Biochemist: The target is L-2,4-diaminobutyric acid acetyltransferase from Actinomycetota.

Its sequence is: MGSPAPADGVDMWRLAVEARTLDANSRYAYVLWCRDFARTSVIARRDDGRAVGYVTGYLRPENGALLIWQVCVDPVARGAGLAGRMLDAVWDQAGAERMETTITPDNASSIRLFTKFAERHDMTIEREDLFGPDLLGDEHEPENLYLIGPIAADKGGNT

The starting minibinder is: MLTERERTIVNQAAVLAALMGVELGRKYVKRLVKSPEEYERLVKVMEEKAAEYRERLRKEYLQ

Backbone model:
Amino acid sequence: MGSPAPADGVDMWRLAVEARTLDANSRYAYVLWCRDFARTSVIARRDDGRAVGYVTGYLRPENGALLIWQVCVDPVARGAGLAGRMLDAVWDQAGAERMETTITPDNASSIRLFTKFAERHDMTIEREDLFGPDLLGDEHEPENLYLIGPIAADKGGNT
Amino acid sequence: MLTERERTIVNQAAVLAALMGVELGRKYVKRLVKSPEEYERLVKVMEEKAAEYRERLRKEYLQ
């Protein structure tokens, strides 16, 4: 798996539409994302070339955190840890020190995914019960912000 | 004319502005520019491009 190119946008769009669990953007949006945010995104393909998953992200301007916008796994590839491996790949690629994402309260699999990511990297994971316009699209359902970062070096009194 | 660096900043910020809100795009430009003068110049170009992206996204989304 690796950084996407603009030509990968059609496959990302297909995966998003087929997943039905993501708010699919237009095909044009995925092409733009693959062009402009390749360094903070990843696409996974089988040996036969079929796209089976992706992660889209960007670096937040406020704090430099890697915000994970979407994680998508083709149903045929589920159950083999692909989402976790994609998160590891985009994390290594981006070079950020913190990760953020928003997850609806009923999405236990995503909560577990990011919790296990934090554990593998010896990082904390914290939840904020906050629905901020800057972090969420125009969704009606509430989402929680998850903050993943290094364990504070100076407990209780970091910088 | 935009340099390649300036074009990259504008393109990234405009995509964010179009998909997630213009204020996010403005913050993105502000983080990456070297001066307030560069900010003012690039944010205007970014907002124009974001509007173009939003119109095209809106048309495709309605199909």
């Amino acid at each position: 798996m690796g950084s996407p190119a603009p030509a990968d946008g059609v496959d990302m769009w297909r995966l998003a539409v087929e997943a039905r669990t993501l708010d699919a953007n237009s095909r044009y949006a995925y092409v733009l994302w693959c062009r402009d945010f390749a360094r903070t995104s990843v696409i996974a393909r089988r040996d036969d070339g079929r796209a089976v998953g992706y992660v889209t992200g960007y670096l937040r301007p406020e704090n430099g955190a890697l915000l994970i916008w979407q994680v998508c796994v083709d149903p045929v590839a589920r159950g083999a840890g692909l989402a976790g491996r994609m998160l590891d790949a985009v994390w290594d690629q981006a070079g950020a020190e913190r990760m953020e994402t928003t997850i609806t309260p009923d999405n236990a699999s995503s909560i577990r995914l990011f919790t296990k990511f934090a554990e593998r990297h010896d990082m904390t994971i914290e939840r904020e019960d906050l629905f901020g316009p800057d972090l969420l699209g125009d969704e009606h359902e509430p989402e929680n912000l998850y903050l993943i970062g290094p364990i504070a070096a100076d407990k209780g009194g970091n910088t | 004319m935009l340099t390649e660096r300036e074009r990259t900043i504008v393109n990234q910020a405009a995509v964010l502005a179009a998909l997630m809100g213009v204020e996010l795009g403005r913050k993105y430009v502000k983080r990456l520019v070297k001066s307030p003068e560069e900010y003012e110049r690039l944010v205007k170009v970014m907002e124009e491009k974001a509007a173009e992206y939003r119109e095209r996204l809106r048309k495709e989304y309605l199909q």

Structural biologist: Every structure and outcome here is a computed prediction, with no binding measurements behind it.

Biochemist: With K27A+Y53F, is the binder predicted to hold onto the target as well as before?

Structural biologist: Binder K27 touches target P61 and forms a salt bridge with E62, while binder Y53 rests against target Y28 and L32 and hydrogen-bonds to R35. Predicted binding is far weaker. No reliable bound arrangement emerges, and this design alone cannot separate the two mutations.

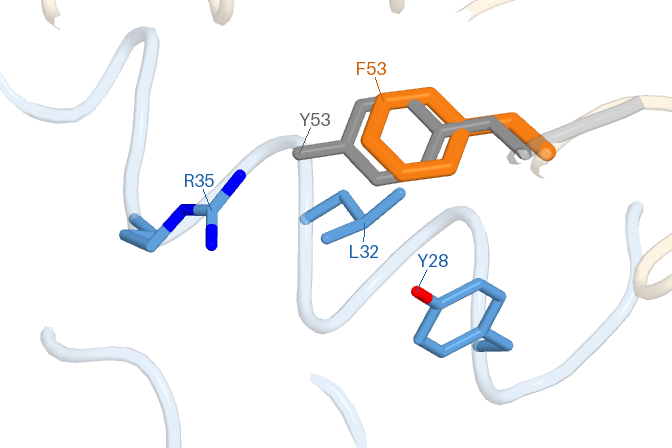
Y53F is shown with the old side chain gray, the new one orange, and target Y28, L32 and R35 blue. Each close-up shows one of several predicted models, with close polar atoms joined by dashes; the text counts only contacts that most of the models share.

Biochemist: Does Y28F+R56E bring stronger predicted binding than the parent sequence, our best so far?

Structural biologist: The binder's Y28 grazes target F37, L59 and P61, and its R56 leans on the target's Y28. Predicted binding roughly matches the parent sequence, which stays. F28 meets target P61, E56 still meets target Y28, and binder E60 gains a hydrogen bond to the target's R27 backbone. Neither the hydroxyl nor the positive charge appears essential.

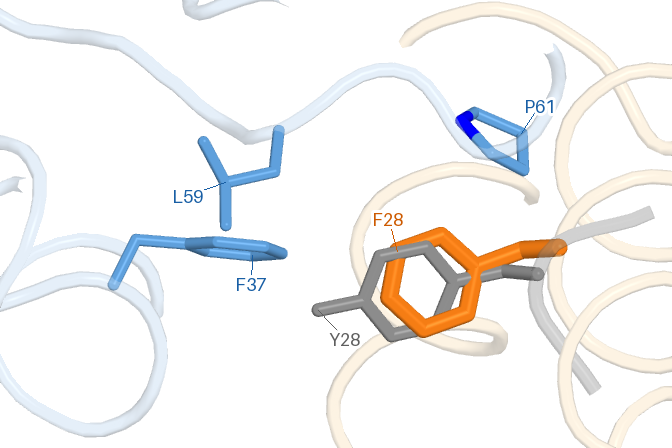
Binder Y28F is shown beside target F37, L59 and P61.

Biochemist: Does Y53F alone strengthen the modelled hold?

Structural biologist: It removes the hydroxyl that bonds to target R35, keeping the ring that meets Y28 and L32. Modelled binding gets far weaker. The binder cannot be placed with confidence, which suggests that this hydrogen bond is an important anchor.

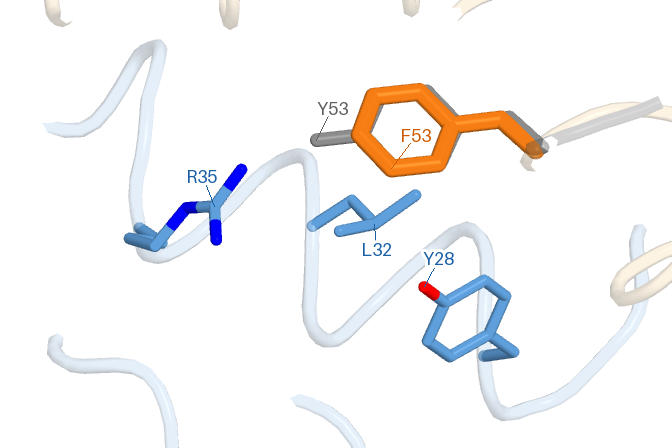
Y53F is overlaid on the earlier design's pose, with target Y28, L32 and R35.

Biochemist: Is L57M expected to lose affinity?

Structural biologist: L57, on the third helix, sits against target Y28 and A29. The design gains a great deal of predicted affinity and becomes the parent sequence. M57 keeps those partners and reaches target S26, while binder E60 bonds to the target's R27 backbone. The longer, flexible methionine probably follows this surface better than branched leucine.

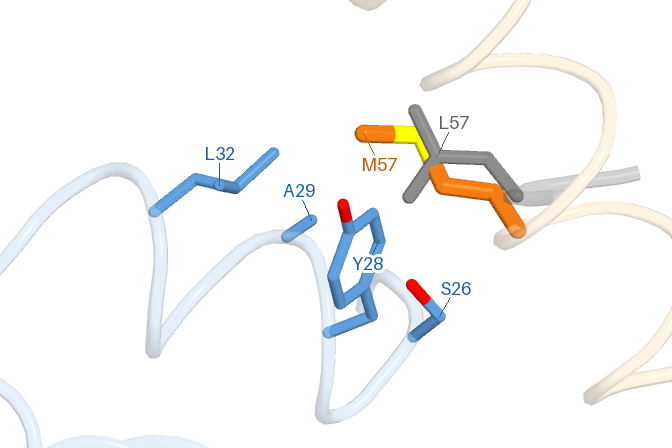
L57M appears with target S26, Y28, A29 and L32.

Biochemist: Is V15A bad news for predicted binding?

Structural biologist: V15, on the first helix, nestles among target L32, W33 and F37. Yes, predicted binding suffers badly. Alanine reaches only F37, presumably leaving this hydrophobic patch underfilled.

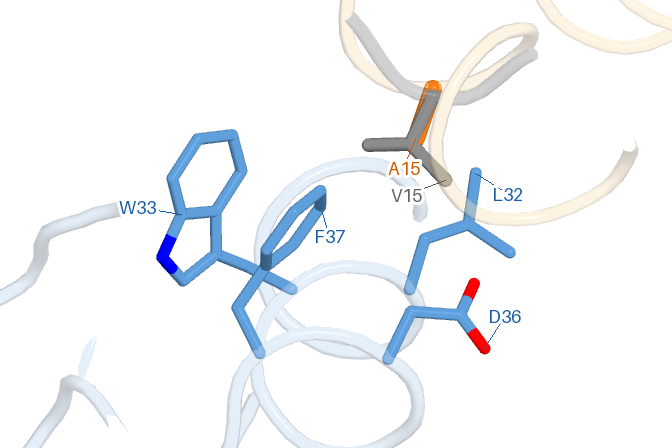
V15A is drawn with target L32, W33, D36 and F37.

Biochemist: Is Q12I predicted to bind worse than the parent sequence?

Structural biologist: Q12 lies against target D36 and F37 and hydrogen-bonds to the D36 backbone. Yes, the prediction is far worse. There is no dependable pose to inspect, but isoleucine's side chain cannot donate a hydrogen bond, a likely cause.

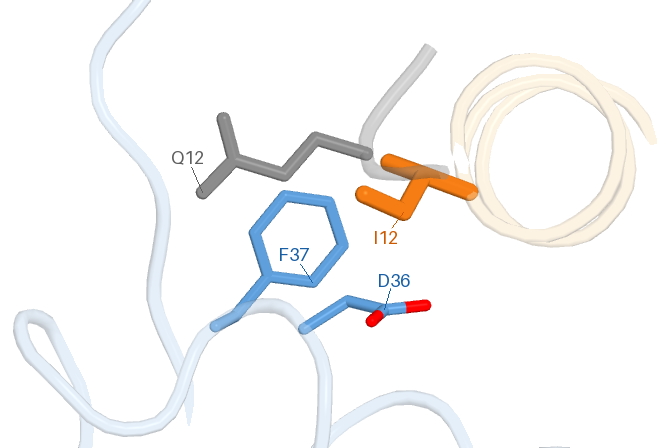
Q12I is shown near target D36 and F37.

Biochemist: Does L16V still hold on as well in the prediction?

Structural biologist: L16 contacts the target's aromatic W33, F37 and Y58. No, the predicted hold is much poorer. Valine retains only F37. It is probably too short to span these rings, and it also suits a helix less well.

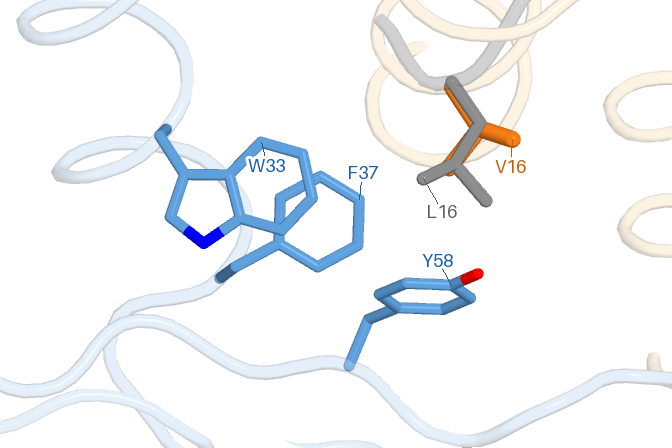
L16V appears beside target W33, F37 and Y58.

Biochemist: Does M20F bring about stronger computed binding?

Structural biologist: M20 touches target W33, Y58 and W69. Yes, computed binding is stronger, and M20F joins L57M in the parent sequence. F20 keeps the tryptophans but gives up Y58. Elsewhere, binder R31 meets target E62, binder L32 meets target P61, and binder M57 loses target Y28. A rigid aromatic ring may fit the tryptophans better, though those other shifts could contribute.

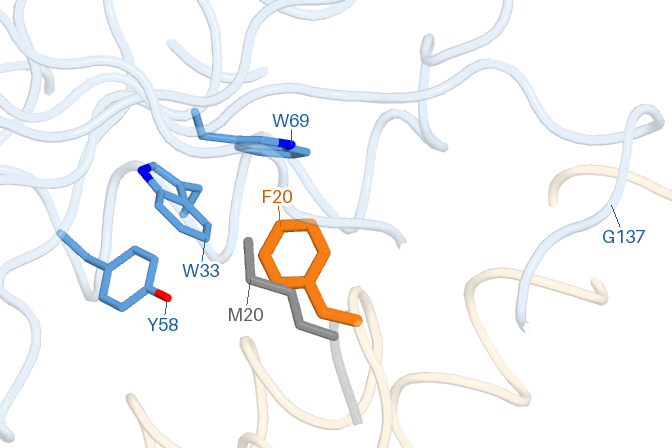
M20F is drawn with target W33, Y58, W69 and G137.

Biochemist: Does Y61Q strengthen the predicted grip?

Structural biologist: Y61, near the binder's end, rests on target N25. No, predicted binding stays roughly where it was, so the parent sequence stands. Glutamine touches target S26 instead, apparently an even trade along this loop.

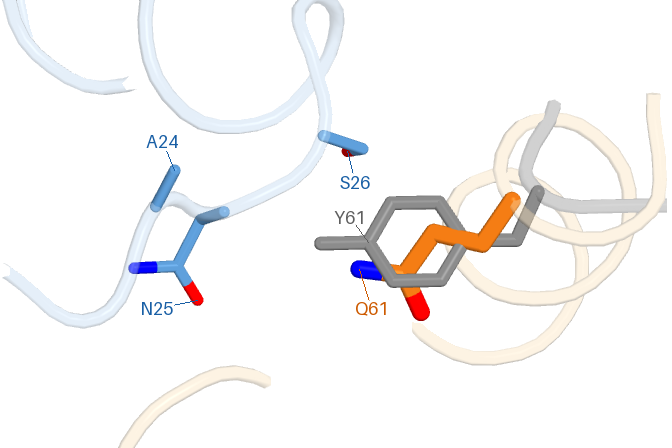
Y61Q is shown with target A24, N25 and S26.

Biochemist: Does Y61N lose predicted affinity?

Structural biologist: It replaces the same tyrosine at target N25. No, predicted affinity is about preserved, and the parent sequence is unchanged. Asparagine only brushes target S26, and binder E60 loses its hydrogen bond to that serine. Neither that bond nor the tyrosine's contact seems to contribute much.

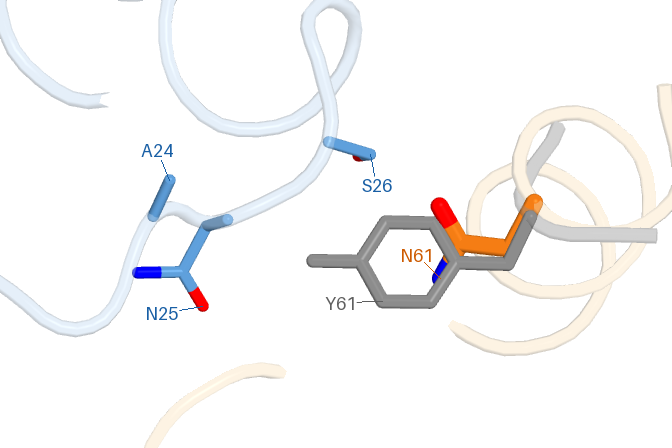
Y61N appears alongside target A24, N25 and S26.

Biochemist: Frankly, is M57Y bad news for modelled binding?

Structural biologist: M57 currently touches target S26 and A29. Yes, modelled binding suffers. Tyrosine keeps both and adds target Y28, so the contacts don't explain the drop. Perhaps a stiff ring adapts less well than methionine.

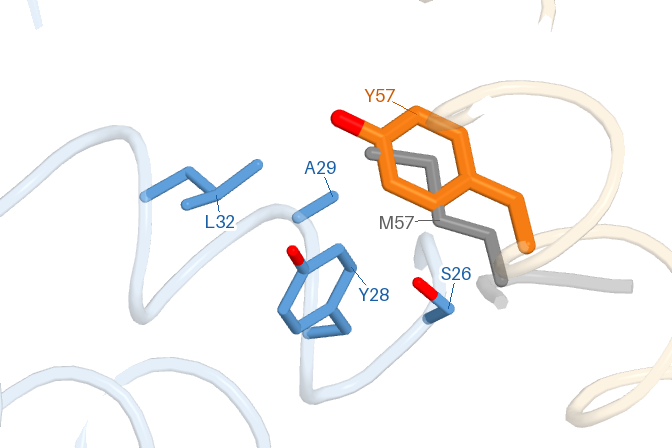
M57Y is drawn beside target S26, Y28, A29 and L32.

Biochemist: Is R56K expected to bind worse than the parent sequence?

Structural biologist: R56 lies along target Y28. No, the predictions are comparable, and arginine stays. Lysine meets the same ring, probably because its hydrocarbon stem offers a similar surface.

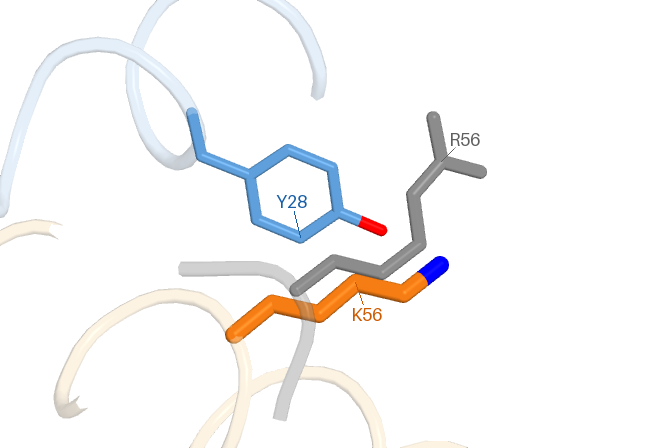
R56K is shown next to target Y28.

Biochemist: Is R31G+Y61Q predicted to hold on as well as before?

Structural biologist: Binder R31 contacts target P61 and E62, and binder Y61 contacts target N25. Yes, the predicted hold is even better, and both mutations enter the parent sequence. G31 just skims target P61, and Q61 hardly reaches target N25 and S26. Y61Q alone is neutral, which points to R31G, at least in this pairing. The reduced contacts don't explain the gain.

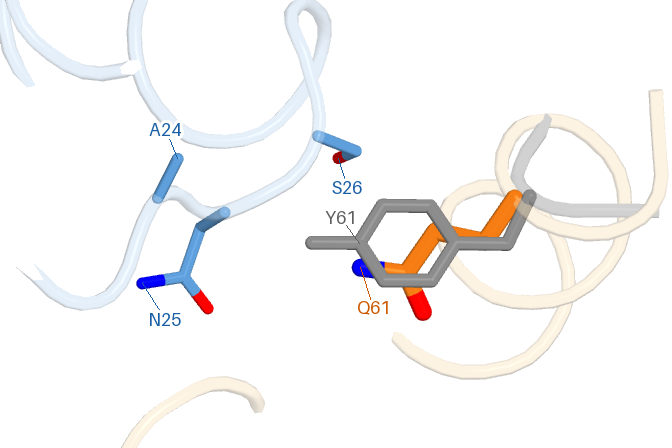
Y61Q appears with target A24, N25 and S26.

Biochemist: Does R56E now bring stronger predicted binding?

Structural biologist: R56 still leans on target Y28. No, predicted binding about matches the parent sequence, which is kept. Glutamate preserves that contact, and binder K27 no longer sits near the like-charged target R60. With arginine, lysine and glutamate all tolerated, charge seems unimportant at position 56.

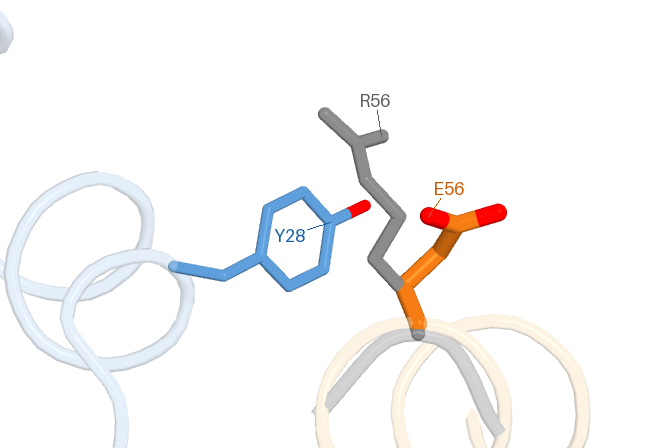
R56E is drawn with target Y28.

Biochemist: Does V15I strengthen the computed hold?

Structural biologist: V15 sits among target L32, W33 and F37. No, computed binding hardly moves, so valine remains. Isoleucine keeps those neighbors and adds target D36. Given the alanine result, this site seems to need valine's bulk but gain little from more.

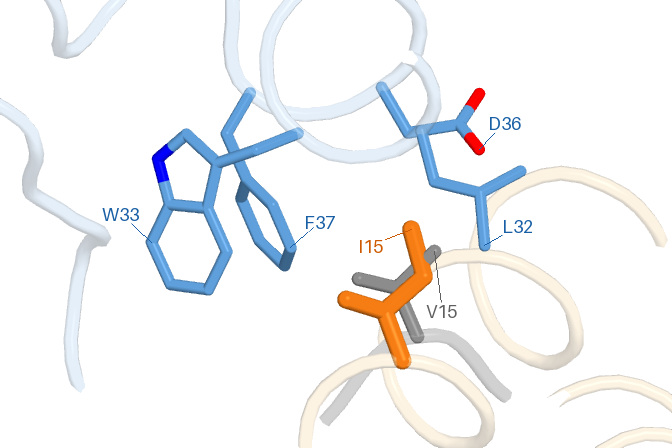
V15I is shown beside target L32, W33, D36 and F37.

Biochemist: Is Q61S expected to cost affinity?

Structural biologist: Q61 has only glancing contact with target N25 and S26. No, expected affinity is about the same, and glutamine stays. Serine makes no consistent target contact, suggesting that this position is peripheral.

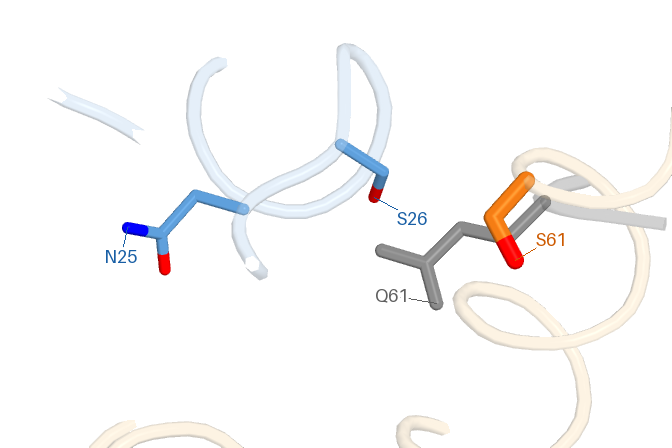
Q61S appears near target N25 and S26.

Biochemist: Is Q12R bad news for predicted binding?

Structural biologist: Q12 still touches target D36 and F37 and bonds to the D36 backbone. No, the prediction is neutral, and the mutation is not carried forward. Arginine preserves all of that, while binder L19 picks up target A29. Unlike isoleucine, glutamine and arginine both carry a hydrogen-bond donor on a flexible stem, which is probably what matters.

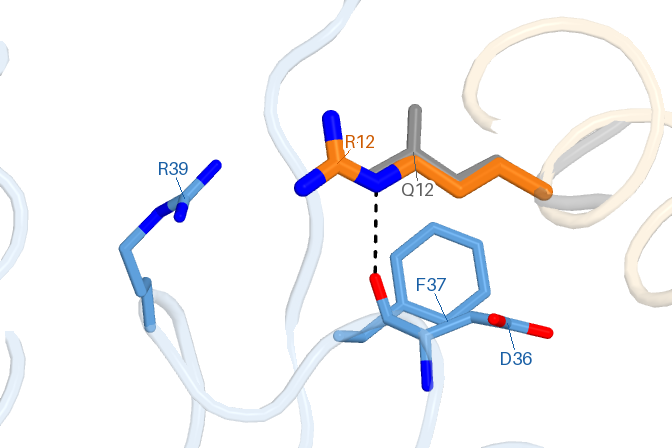
Q12R is drawn with target D36, F37 and R39.

Biochemist: Which design ranks best overall?

Structural biologist: The one carrying M20F+R31G+L57M+Y61Q, which is predicted to bind far better than the start.

Its sequence is: MLTERERTIVNQAAVLAALFGVELGRKYVKGLVKSPEEYERLVKVMEEKAAEYRERMRKEQLQ

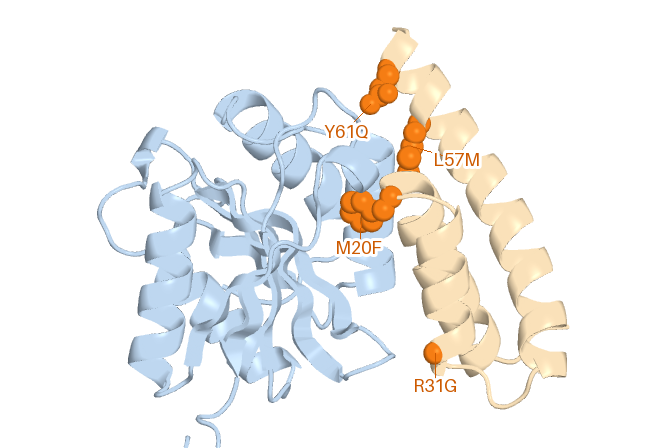
The whole final complex shows the target in pale blue and the binder in pale orange, with side chains that differ from the start as orange spheres.

Biochemist: What does this target want from a binder?

Structural biologist: The predictions favor a hydrophobic face on the first helix, covering target L32, W33, F37, Y58 and W69. On the binder, that means valine or isoleucine at 15, leucine at 16 and phenylalanine at 20, with the untested L19 alongside. They also favor flexible methionine at 57, against target S26, Y28 and A29.

Polar anchors appear to matter too: glutamine or arginine at binder position 12 for the target's D36 backbone, and tyrosine at 53 for target R35. Binder E60 bonds to the backbone of target R27 and Y28, and binder K27 pairs with target E62, though no design isolates either contribution. Binder positions 56 and 61 are tolerant, and glycine at 31 is favored alongside Q61 for reasons that remain unclear.

The predictions argue against shrinking binder residues 15 or 16, placing tyrosine at 57, or removing the hydrogen-bonding groups at 12 and 53.